The target is trehalose 6-phosphate phosphatase from Corynebacterium: MITDLARAASLLVVTDFDGTLAPLDPDPQAVIAHPDALTALRTLAALPGTEVVVLSGRHLDGLRAVCPLRDPVVLVGSHGAEPSDGAVVLDDESLAYLNHIEAELEAIAAAVPLAYVEVKPYQRVLHVAALAQQDPARADELLARAHKLDTGGRPVTPGSNIVEFSAVDVTKGDWVARRKVGVDATVFVGDDVTDESVFPVLGSRDLGVKVGGGPTGADHTVADVEAVAALFVSLAAARQQFFRD

The starting binder is a nanobody, numbered sequentially along its chain: EVQLVESGGGLVQAGDSLRLSCTASGRTDRPYGMAWFRQAPGKEREFVSVIWTVFDFPDYADSVRGRFSISADSAKNTVYLQMNSLKPEDTAVYYCAVMTFVLDPDYRGAEAYNHWGQGTQVTVSS

Predicted starting complex, target first:
């Protein structure tokens, strides 16, 4: 298992942060990552053909505030939407989709001054909260029209008086599935329900590790953050050995 | 807090085998790796072998690869070094070492290890 991963021509190492690299803390700004795991991840990221990614539900600025890893380790926030290594470049089809959705949402909002469209790099959001204060039936009508738009199966997230249309999948599993394309082997380590989306996208050459107890789709489990540190130290050592030999 | 006790050294003839043991006590329930080093008279301490606790993944110095085998028995908190086809050049004091936290990622260097045993003498006569 580890020998095959360590000898892959290209290796992608992806890890969650909270509960995986750092013990959970009641104050989410007070978390401290395990120093040996950090050293191991830096070692891995410096080796040929090896990419290390911290993939977190925290937004990117919040992740940077508690995670001291920097280039060449890549930080990805918001479950995959906020990469630290530069903007995800949308292909022409995704850009056309966002332009189409934007135009449709603007048409929906055009007759009602209290409704508006928010433009984000990967999403378009219809906002009707101000309208809902004056005319909740009209706000519901605008949201219903937005929900009828053709998305081609792309993510649509309803919220309180909003609906968000995304050109990108925002689950950790979808992010890993796309990033692992062309990579010989992928390692993923995570502890939470949002990490469970990753394990089904891993293949027979990959390694998925669940931290802690509970039902999981992962083939392997480790007990805690200390065990994660030991796993990454061992993986770094094996990869170093491969490039020395 | 970690204490390492080596045993199994002795005087043997070239071509013979020996098995070294290292028993760990104290806060050794989570070492990253356990290693053997050796120091011949007049020489610097050199890497012999390491075994990692998460994955049973050994590494060996080129001079011993194919002749020595490292293994672990976690039930006894013990690591072994099986030394076959011994040569006079293998004569040294053999030291057990553990890595309980990362000082240096170069694990073939002695500076990567934070706890050391007292050593056991292995002498191989021609």
């Amino acid at each position: 298992m580890i020998t095959d991963l360590a000898r892959a021509a290209s290796l992608l190492v992806v890890t969650d942060f909270d509960g995986t690299l750092a013990p959970l803390d009641p104050d989410p700004q007070a978390v401290i990552a395990h120093p040996d795991a950090l050293t191991a991840l830096r070692t891995l990221a410096a080796l040929p053909g090896t990419e290390v990614v911290v993939l977190s539900g925290r937004h990117l600025d919040g992740l940077r505030a508690v995670c001291p890893l920097r280039d060449p380790v890549v930080l990805v926030g918001s479950h995959g939407a906020e990469p630290s290594d530069g903007a995800v470049v949308l292909d022409d089809e995704s850009l056309a989709y966002l332009n189409h959705i934007e135009a449709e949402l603007e048409a929906i909002a055009a007759a009602v001054p209290l409704a508006y469209v928010e433009v984000k790099p990967y999403q378009r959001v219809l906002h009707v909260a101000a309208l809902a204060q004056q005319d909740p039936a009209r706000a519901d009508e605008l949201l219903a029209r937005a929900h009828k738009l053709d998305t081609g199966g792309r993510p649509v997230t309803p919220g309180s008086n909003i609906v968000e249309f995304s050109a990108v999948d925002v689950t950790k599993g979808d992010w890993v599935a796309r990033r692992k394309v062309g990579v010989d082997a992928t390692v993923f380590v995570g502890d939470d329900v949002t990490d469970e989306s990753v394990f089904p996208v891993l293949g027979s050459r990959d390694l998925g590790v669940k931290v802690g107890g509970g039902p999981t789709g992962a083939d392997h489990t480790v007990a805690d953050v200390e065990a994660v540190a030991a796993l990454f130290v061992s993986l770094a050592a094996a990869r170093q050995q491969f490039f020395r030999d | 807090e970690v204490q390492l006790v080596e045993s199994g050294g002795g005087l043997v003839q070239a071509g013979d085998s020996l098995r070294l043991s290292c028993t760990a006590s104290g806060r050794t329930d989570r070492p990253y790796g356990m290693a053997w080093f050796r120091q011949a008279p007049g020489k610097e301490r050199e890497f012999v072998s390491v075994i990692w606790t998460v994955f049973d993944f050994p590494d060996y110095a080129d001079s011993v690869r194919g002749r020595f085998s490292i293994s672990a028995d976690s039930a006894k908190n013990t690591v072994y070094l099986q030394m076959n086809s011994l040569k006079p050049e293998d004569t040294a004091v053999y030291y057990c070492a553990v890595m309980t936290f990362v000082l240096d990622p170069d694990y073939r260097g002695a500076e990567a290890y934070n706890h050391w045993g007292q050593g056991t003498q292995v002498t191989v006569s021609s």

All structures and effects on binding described here are computed predictions, not measurements.

The first mutant has threonine in place of Arg108, a CDR3 residue that lies against the target's Arg244, pairing two positive charges. Introduced into the binder, it gives a predicted affinity that is essentially conserved. Thr108 only grazes Arg244, so relief of repulsion may be offset by lost contact. The starting design remains the baseline.

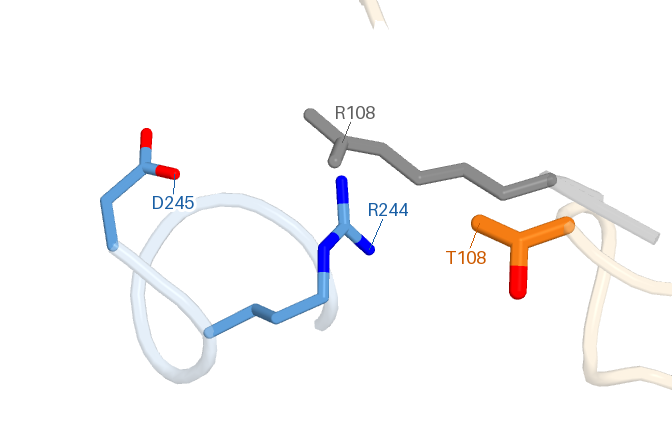
Threonine in place of Arg108 near target Arg244 and Asp245, with the old side chain gray, the new one orange and target residues blue. Here and below, any dashes link polar atoms that lie close in one sampled model; a bond that most other predictions lack is treated as absent in the text.

The next mutant has tyrosine in place of Arg30, proline in place of Asp59, tyrosine in place of Phe101 and phenylalanine in place of Tyr107. Arg30 has no stable contact, Asp59 rests on target Gln241, and Phe101 brushes target Asp36. Tyr107 contacts the target's Ala237 and Gln240 and hydrogen-bonds to its Arg244. This combination is likely a far poorer binder than the baseline and is dropped. It cannot be placed reliably on the target. Losing the Tyr107 hydroxyl or constraining the backbone with proline could be responsible.

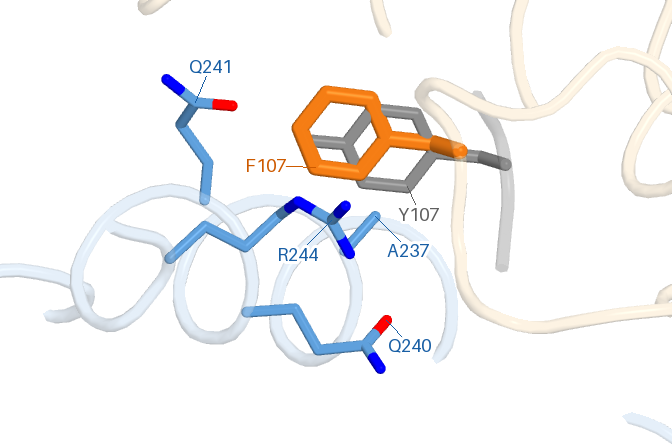
Phenylalanine in place of Tyr107, with target Ala237, Gln240, Gln241 and Arg244.

Valine in place of Trp52 changes a CDR2 residue that sits on target Ala237. For this mutation, the computed verdict is strongly unfavorable, and the baseline stands. No dependable bound structure emerges. Plausibly, a short branched side chain cannot cover this helix surface as an aromatic ring does.

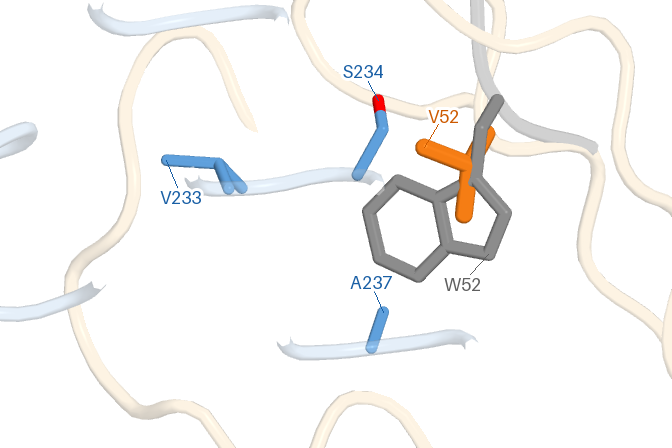
Valine in place of Trp52, overlaid on the baseline pose, with target Val233, Ser234 and Ala237.

Tyrosine in place of Val102 changes a CDR3 residue that contacts target Asp36, Thr39 and Val233, with a backbone hydrogen bond to Asp36. The mutation raises predicted affinity, and this mutant becomes the baseline. Tyr102 keeps those contacts, reaches target Ala40 and adds a backbone hydrogen bond to Thr39. The larger ring probably fills the space between two target helices better. CDR2 also adjusts: Trp52 gains a hydrogen bond to target Gln241, while Phe57 leaves target Thr3 and Ala238.

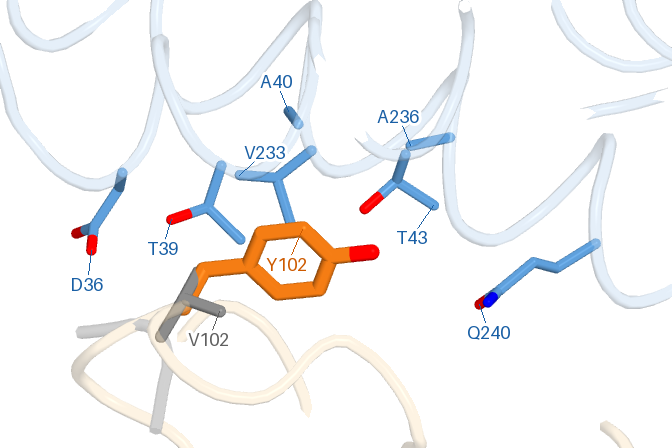
Tyrosine in place of Val102, with target Asp36, Thr39, Ala40 and Val233.

Another mutant combines glycine in place of Tyr32, glutamate in place of Tyr102, tyrosine in place of Leu103 and phenylalanine in place of Tyr107. Tyr32, in CDR1, hydrogen-bonds to target Asp36 and covers target Ala230 and Val233. Tyr102 bridges the two helices, Leu103 skims target Asp36 and Thr39, and Tyr107 now lies on target Gln240 and Gln241. Together the mutations give a modelled affinity that is severely compromised, and none is kept. The binding geometry becomes uncertain. Removing two interface rings and putting an acid near Asp36 are both plausible causes.

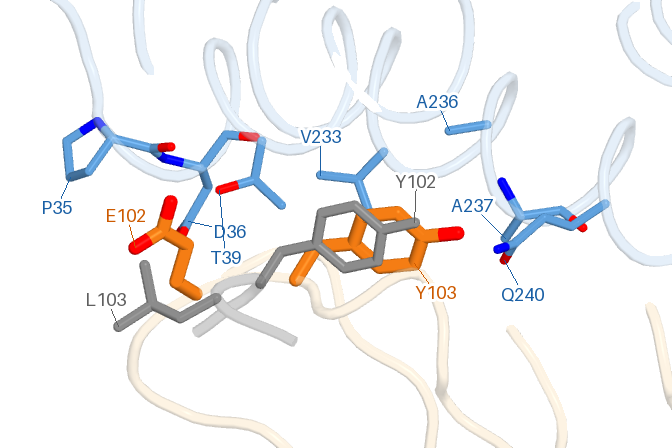
Glutamate in place of Tyr102 and tyrosine in place of Leu103, overlaid on the baseline pose, with target Asp36, Thr39 and Val233.

Next come asparagine in place of Trp52, tyrosine in place of Asp59 and glutamine in place of Asp106. Trp52 engages target Ala237 and Gln241, Asp59 touches that same glutamine near target Asp245, and Asp106 forms a salt bridge with target Arg244. The result is expected to bind far more weakly than the baseline and is set aside. No credible pose is found. Loss of the ring or the salt bridge may matter, but their effects cannot be separated.

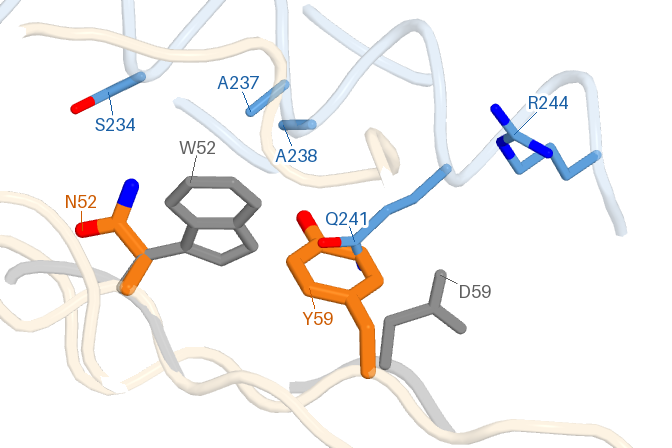
Asparagine in place of Trp52 and tyrosine in place of Asp59, overlaid on the baseline pose, with target Ala237, Gln241 and Arg244.

Alanine in place of Tyr32, glutamine in place of Tyr102 and phenylalanine in place of Leu103 all face the patch around target Asp36. Both tyrosines hydrogen-bond to that aspartate and contact target Val233, while the leucine is peripheral. Here the predicted verdict is strongly unfavorable, leaving the baseline unchanged. The binder shifts, Ala32 scarcely reaches Val233, and Gln102 retains only its backbone bond to Asp36. Phe103 takes over the surface Tyr102 covered, which apparently does not make up for the two tyrosines.

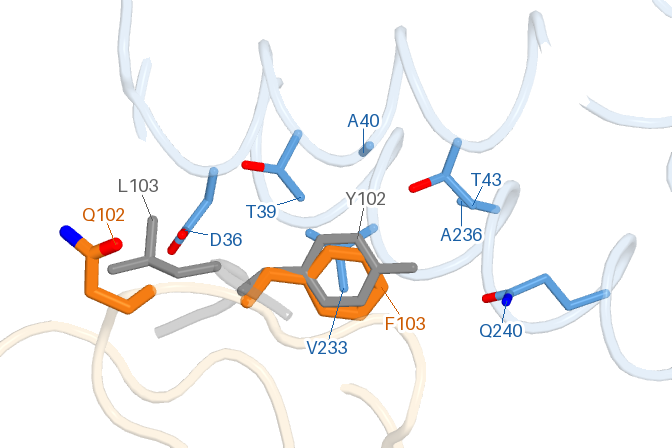
Glutamine in place of Tyr102 and phenylalanine in place of Leu103, with target Asp36, Thr39, Ala40 and Val233.

Phenylalanine in place of Trp52 exchanges the ring that rests on target Ala237 and hydrogen-bonds to target Gln241. This sharply lowers predicted affinity, so the baseline holds. The mutant has no well-defined pose. Phenylalanine is smaller and lacks the indole hydrogen-bond donor, and the surrounding residues of this baseline may be unable to compensate.

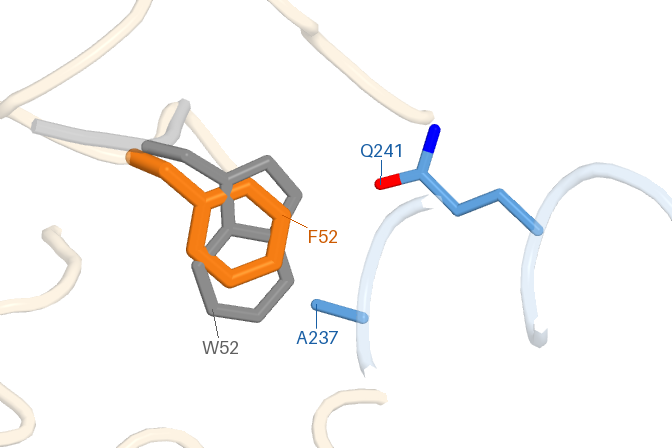
Phenylalanine in place of Trp52, overlaid on the baseline pose, with target Ala237 and Gln241.

The following mutant joins phenylalanine in place of Trp52 with isoleucine in place of Val54 and lysine in place of Phe101. Trp52 has the contacts just described, Val54 touches target Ser234, and Phe101 grazes target Asp36. Introduced together, these give a predicted affinity that is improved, and all three enter the baseline. Phe52 lies along target Val233, Ser234 and Ala237. Ile54 contacts target Ala230 and Leu231, with a backbone hydrogen bond to Ser234, while Lys101 stays marginal. Since Phe52 alone fares badly, its effect depends on its companions. The bulkier isoleucine may help seat the smaller ring, though a contribution from lysine cannot be excluded.

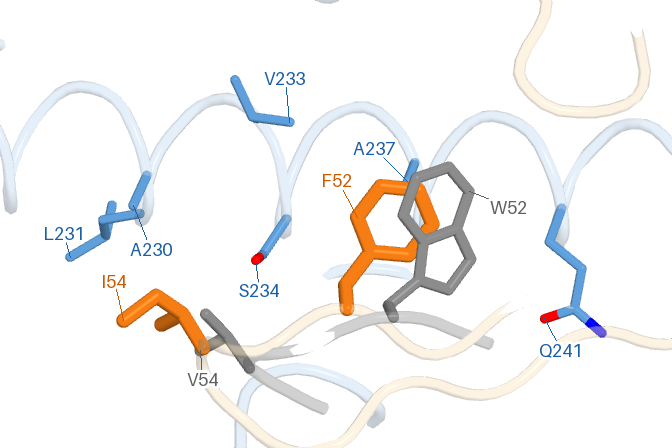
Phenylalanine in place of Trp52 and isoleucine in place of Val54, with target Ala230, Leu231, Val233, Ser234 and Ala237.

Serine in place of Arg30 comes with tyrosine in place of Phe57, tyrosine in place of Pro105 and threonine in place of Arg108. Arg30 has no lasting contact, and Phe57 covers target Ala237, Ala238 and Gln241. Pro105 touches target Thr43 and bonds through its backbone to target Gln240, while Arg108 adjoins target Arg244. This mutant is likely a better binder than the baseline and replaces it. Tyr57 contacts target Ile2, Thr3 and Ala238, and binder Phe55 gains target Met1 and Val209. Ser30, Tyr105 and Thr108 make little or no contact. Broader coverage of the target's N-terminus may explain the gain, but no single mutation can be credited.

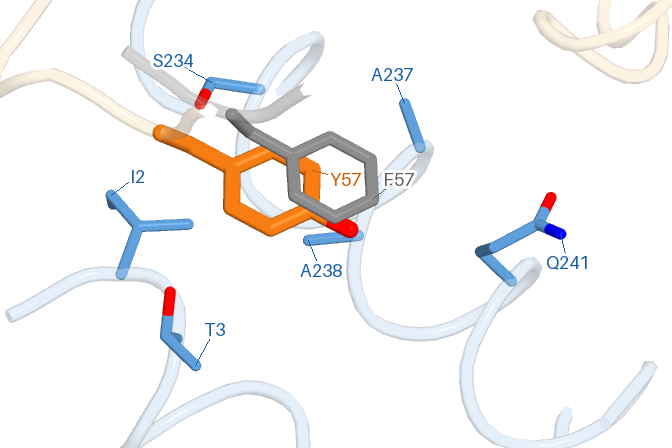
Tyrosine in place of Phe57, with target Ile2, Thr3, Ala237, Ala238 and Gln241.

Arginine in place of Met34 changes a CDR1 residue with no persistent target contact. The computed verdict on binding is neutral, and the baseline keeps methionine. Arginine finds no steady partner either, which probably explains the indifference.

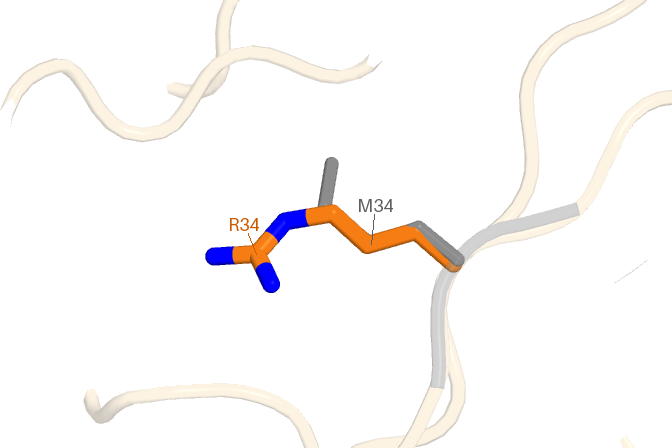
Arginine in place of Met34, with no target residue close enough to draw.

Aspartate in place of Leu103, glycine in place of Asp104 and serine in place of Glu111 all fall in CDR3. Leu103 brushes target Thr39, Asp104 hydrogen-bonds to target Thr43 and Gln240, and Glu111 has no regular partner. The mutations leave predicted affinity about unchanged and are not retained. Positions 103 and 111 remain peripheral, and Gly104 bonds to Gln240 through its backbone. Binder Tyr102 loses a hydrogen bond to Gln240 while Thr108 gains one to target Arg244, so gains and losses may roughly cancel.

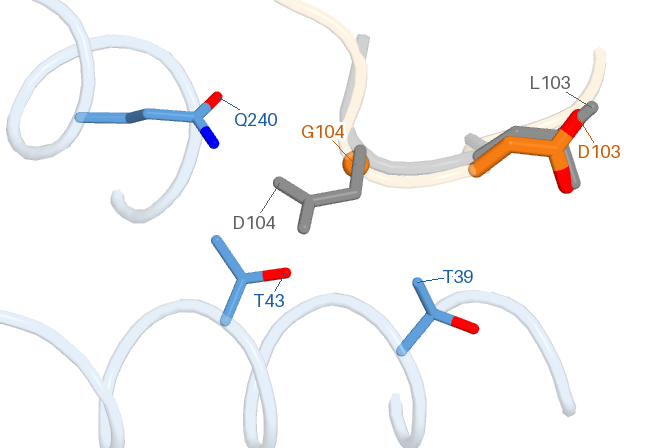
Glycine in place of Asp104 and aspartate in place of Leu103, with target Thr39, Thr43 and Gln240.

Another mutant carries glutamate in place of Asp29, leucine in place of Tyr32, tyrosine in place of Asp59 and isoleucine in place of Leu103. Asp29 sits near the like-charged target Glu226, and Tyr32 holds target Asp36, Ala230 and Val233. Asp59 and Leu103 only skim target Gln241 and Thr39, respectively. In the binder, this set gives a computed affinity that is heavily compromised, and it is discarded. The pose is unresolved. Tyr32 is the leading suspect because it has the most contact to lose.

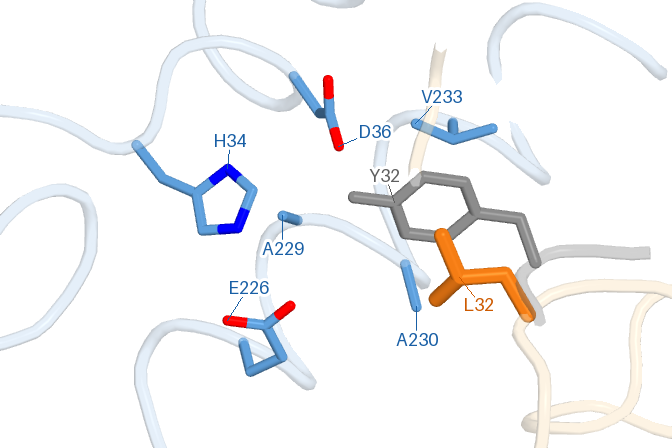
Leucine in place of Tyr32, with target Asp36, Glu226, Ala230 and Val233.

Lysine in place of Tyr32 changes only that residue, with its hydrogen bond to target Asp36 and its ring over target Ala230 and Val233. The mutant is likely a much poorer binder than the baseline, which stays. No trustworthy pose results. Although lysine could in principle pair with Asp36, the site appears to need a flat ring with a polar tip more than an opposite charge.

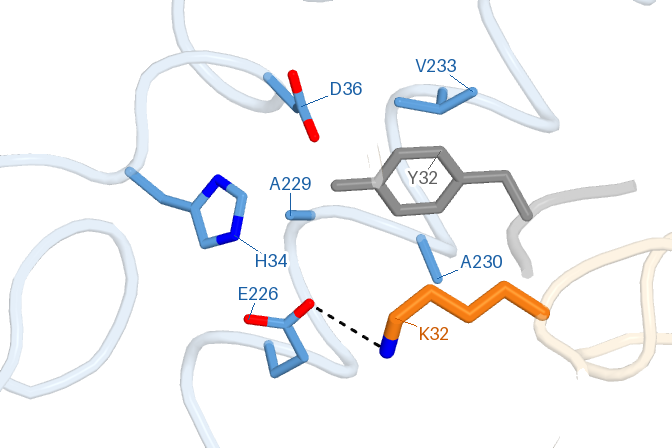
Lysine in place of Tyr32, with target Asp36, Glu226, Ala230 and Val233.

Phenylalanine in place of Ile54 is combined with glycine in place of Asp104 and glutamate in place of Tyr105. Ile54 rests on target Ala230 and Leu231, Asp104 bonds to target Thr43 and Gln240, and Tyr105 grazes target Arg244. For this set, the predicted verdict is neutral, and the baseline is retained. Phe54 adds target Val222 and a backbone bond to target Ser234, Gly104 bonds through its backbone to Gln240, and Glu105 makes little contact. Binder Phe55 trades target Met1, Ile2 and Val209 for Ser234 and Ala238, suggesting that packing is mostly redistributed.

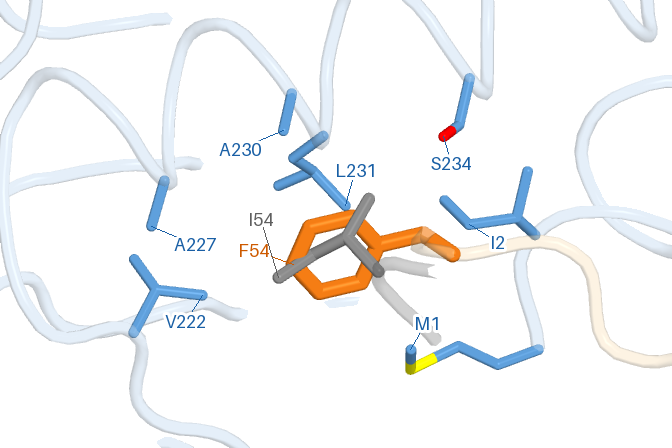
Phenylalanine in place of Ile54, with target Val222, Ala230, Leu231 and Ser234.

The best design carries Ser30, Phe52, Ile54, Tyr57, Lys101, Tyr102, Tyr105 and Thr108. Its interface is modelled with confidence, and it is predicted to bind far better than the starting nanobody.

Its sequence is: EVQLVESGGGLVQAGDSLRLSCTASGRTDSPYGMAWFRQAPGKEREFVSVIFTIFDYPDYADSVRGRFSISADSAKNTVYLQMNSLKPEDTAVYYCAVMTKYLDYDYTGAEAYNHWGQGTQVTVSS

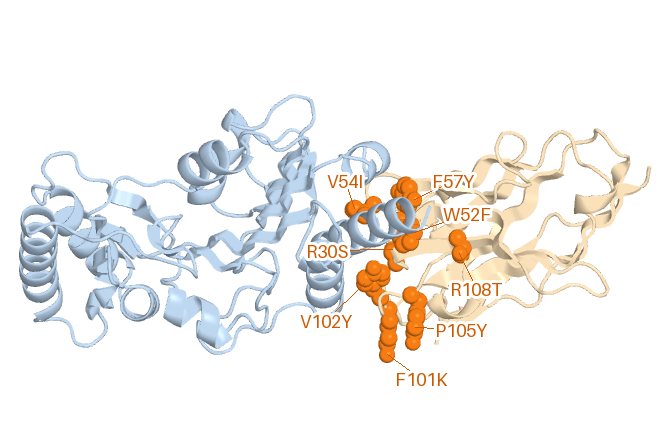
The final complex, with the target pale blue, the binder pale orange and side chains that differ from the start as orange spheres.

The predictions favor a binder that lays aromatic and hydrophobic side chains along the target helix from Ala230 to Ala238, with polar contacts at the edges. Tyrosines at binder positions 32 and 102 both cover target Val233 and hydrogen-bond to target Asp36. In CDR2, the favored set is an aromatic ring at 52, isoleucine or phenylalanine at 54, and rings at 55 and 57 reaching the target's N-terminus. Phe52 is best kept with Ile54 and Lys101, the mutations it succeeds alongside. The salt bridge from Asp106 to target Arg244 and the packing of Tyr107 also look worth preserving, though neither is tested alone.

Binder positions 30, 34, 103, 104, 105, 108 and 111 each tolerate at least one substitution. The predictions argue against replacing Tyr32 or shrinking residue 52 in isolation and, less certainly, against glutamate or glutamine at 102. Every mutant that changes Asp59 also fares badly, but always with other mutations that could account for the loss.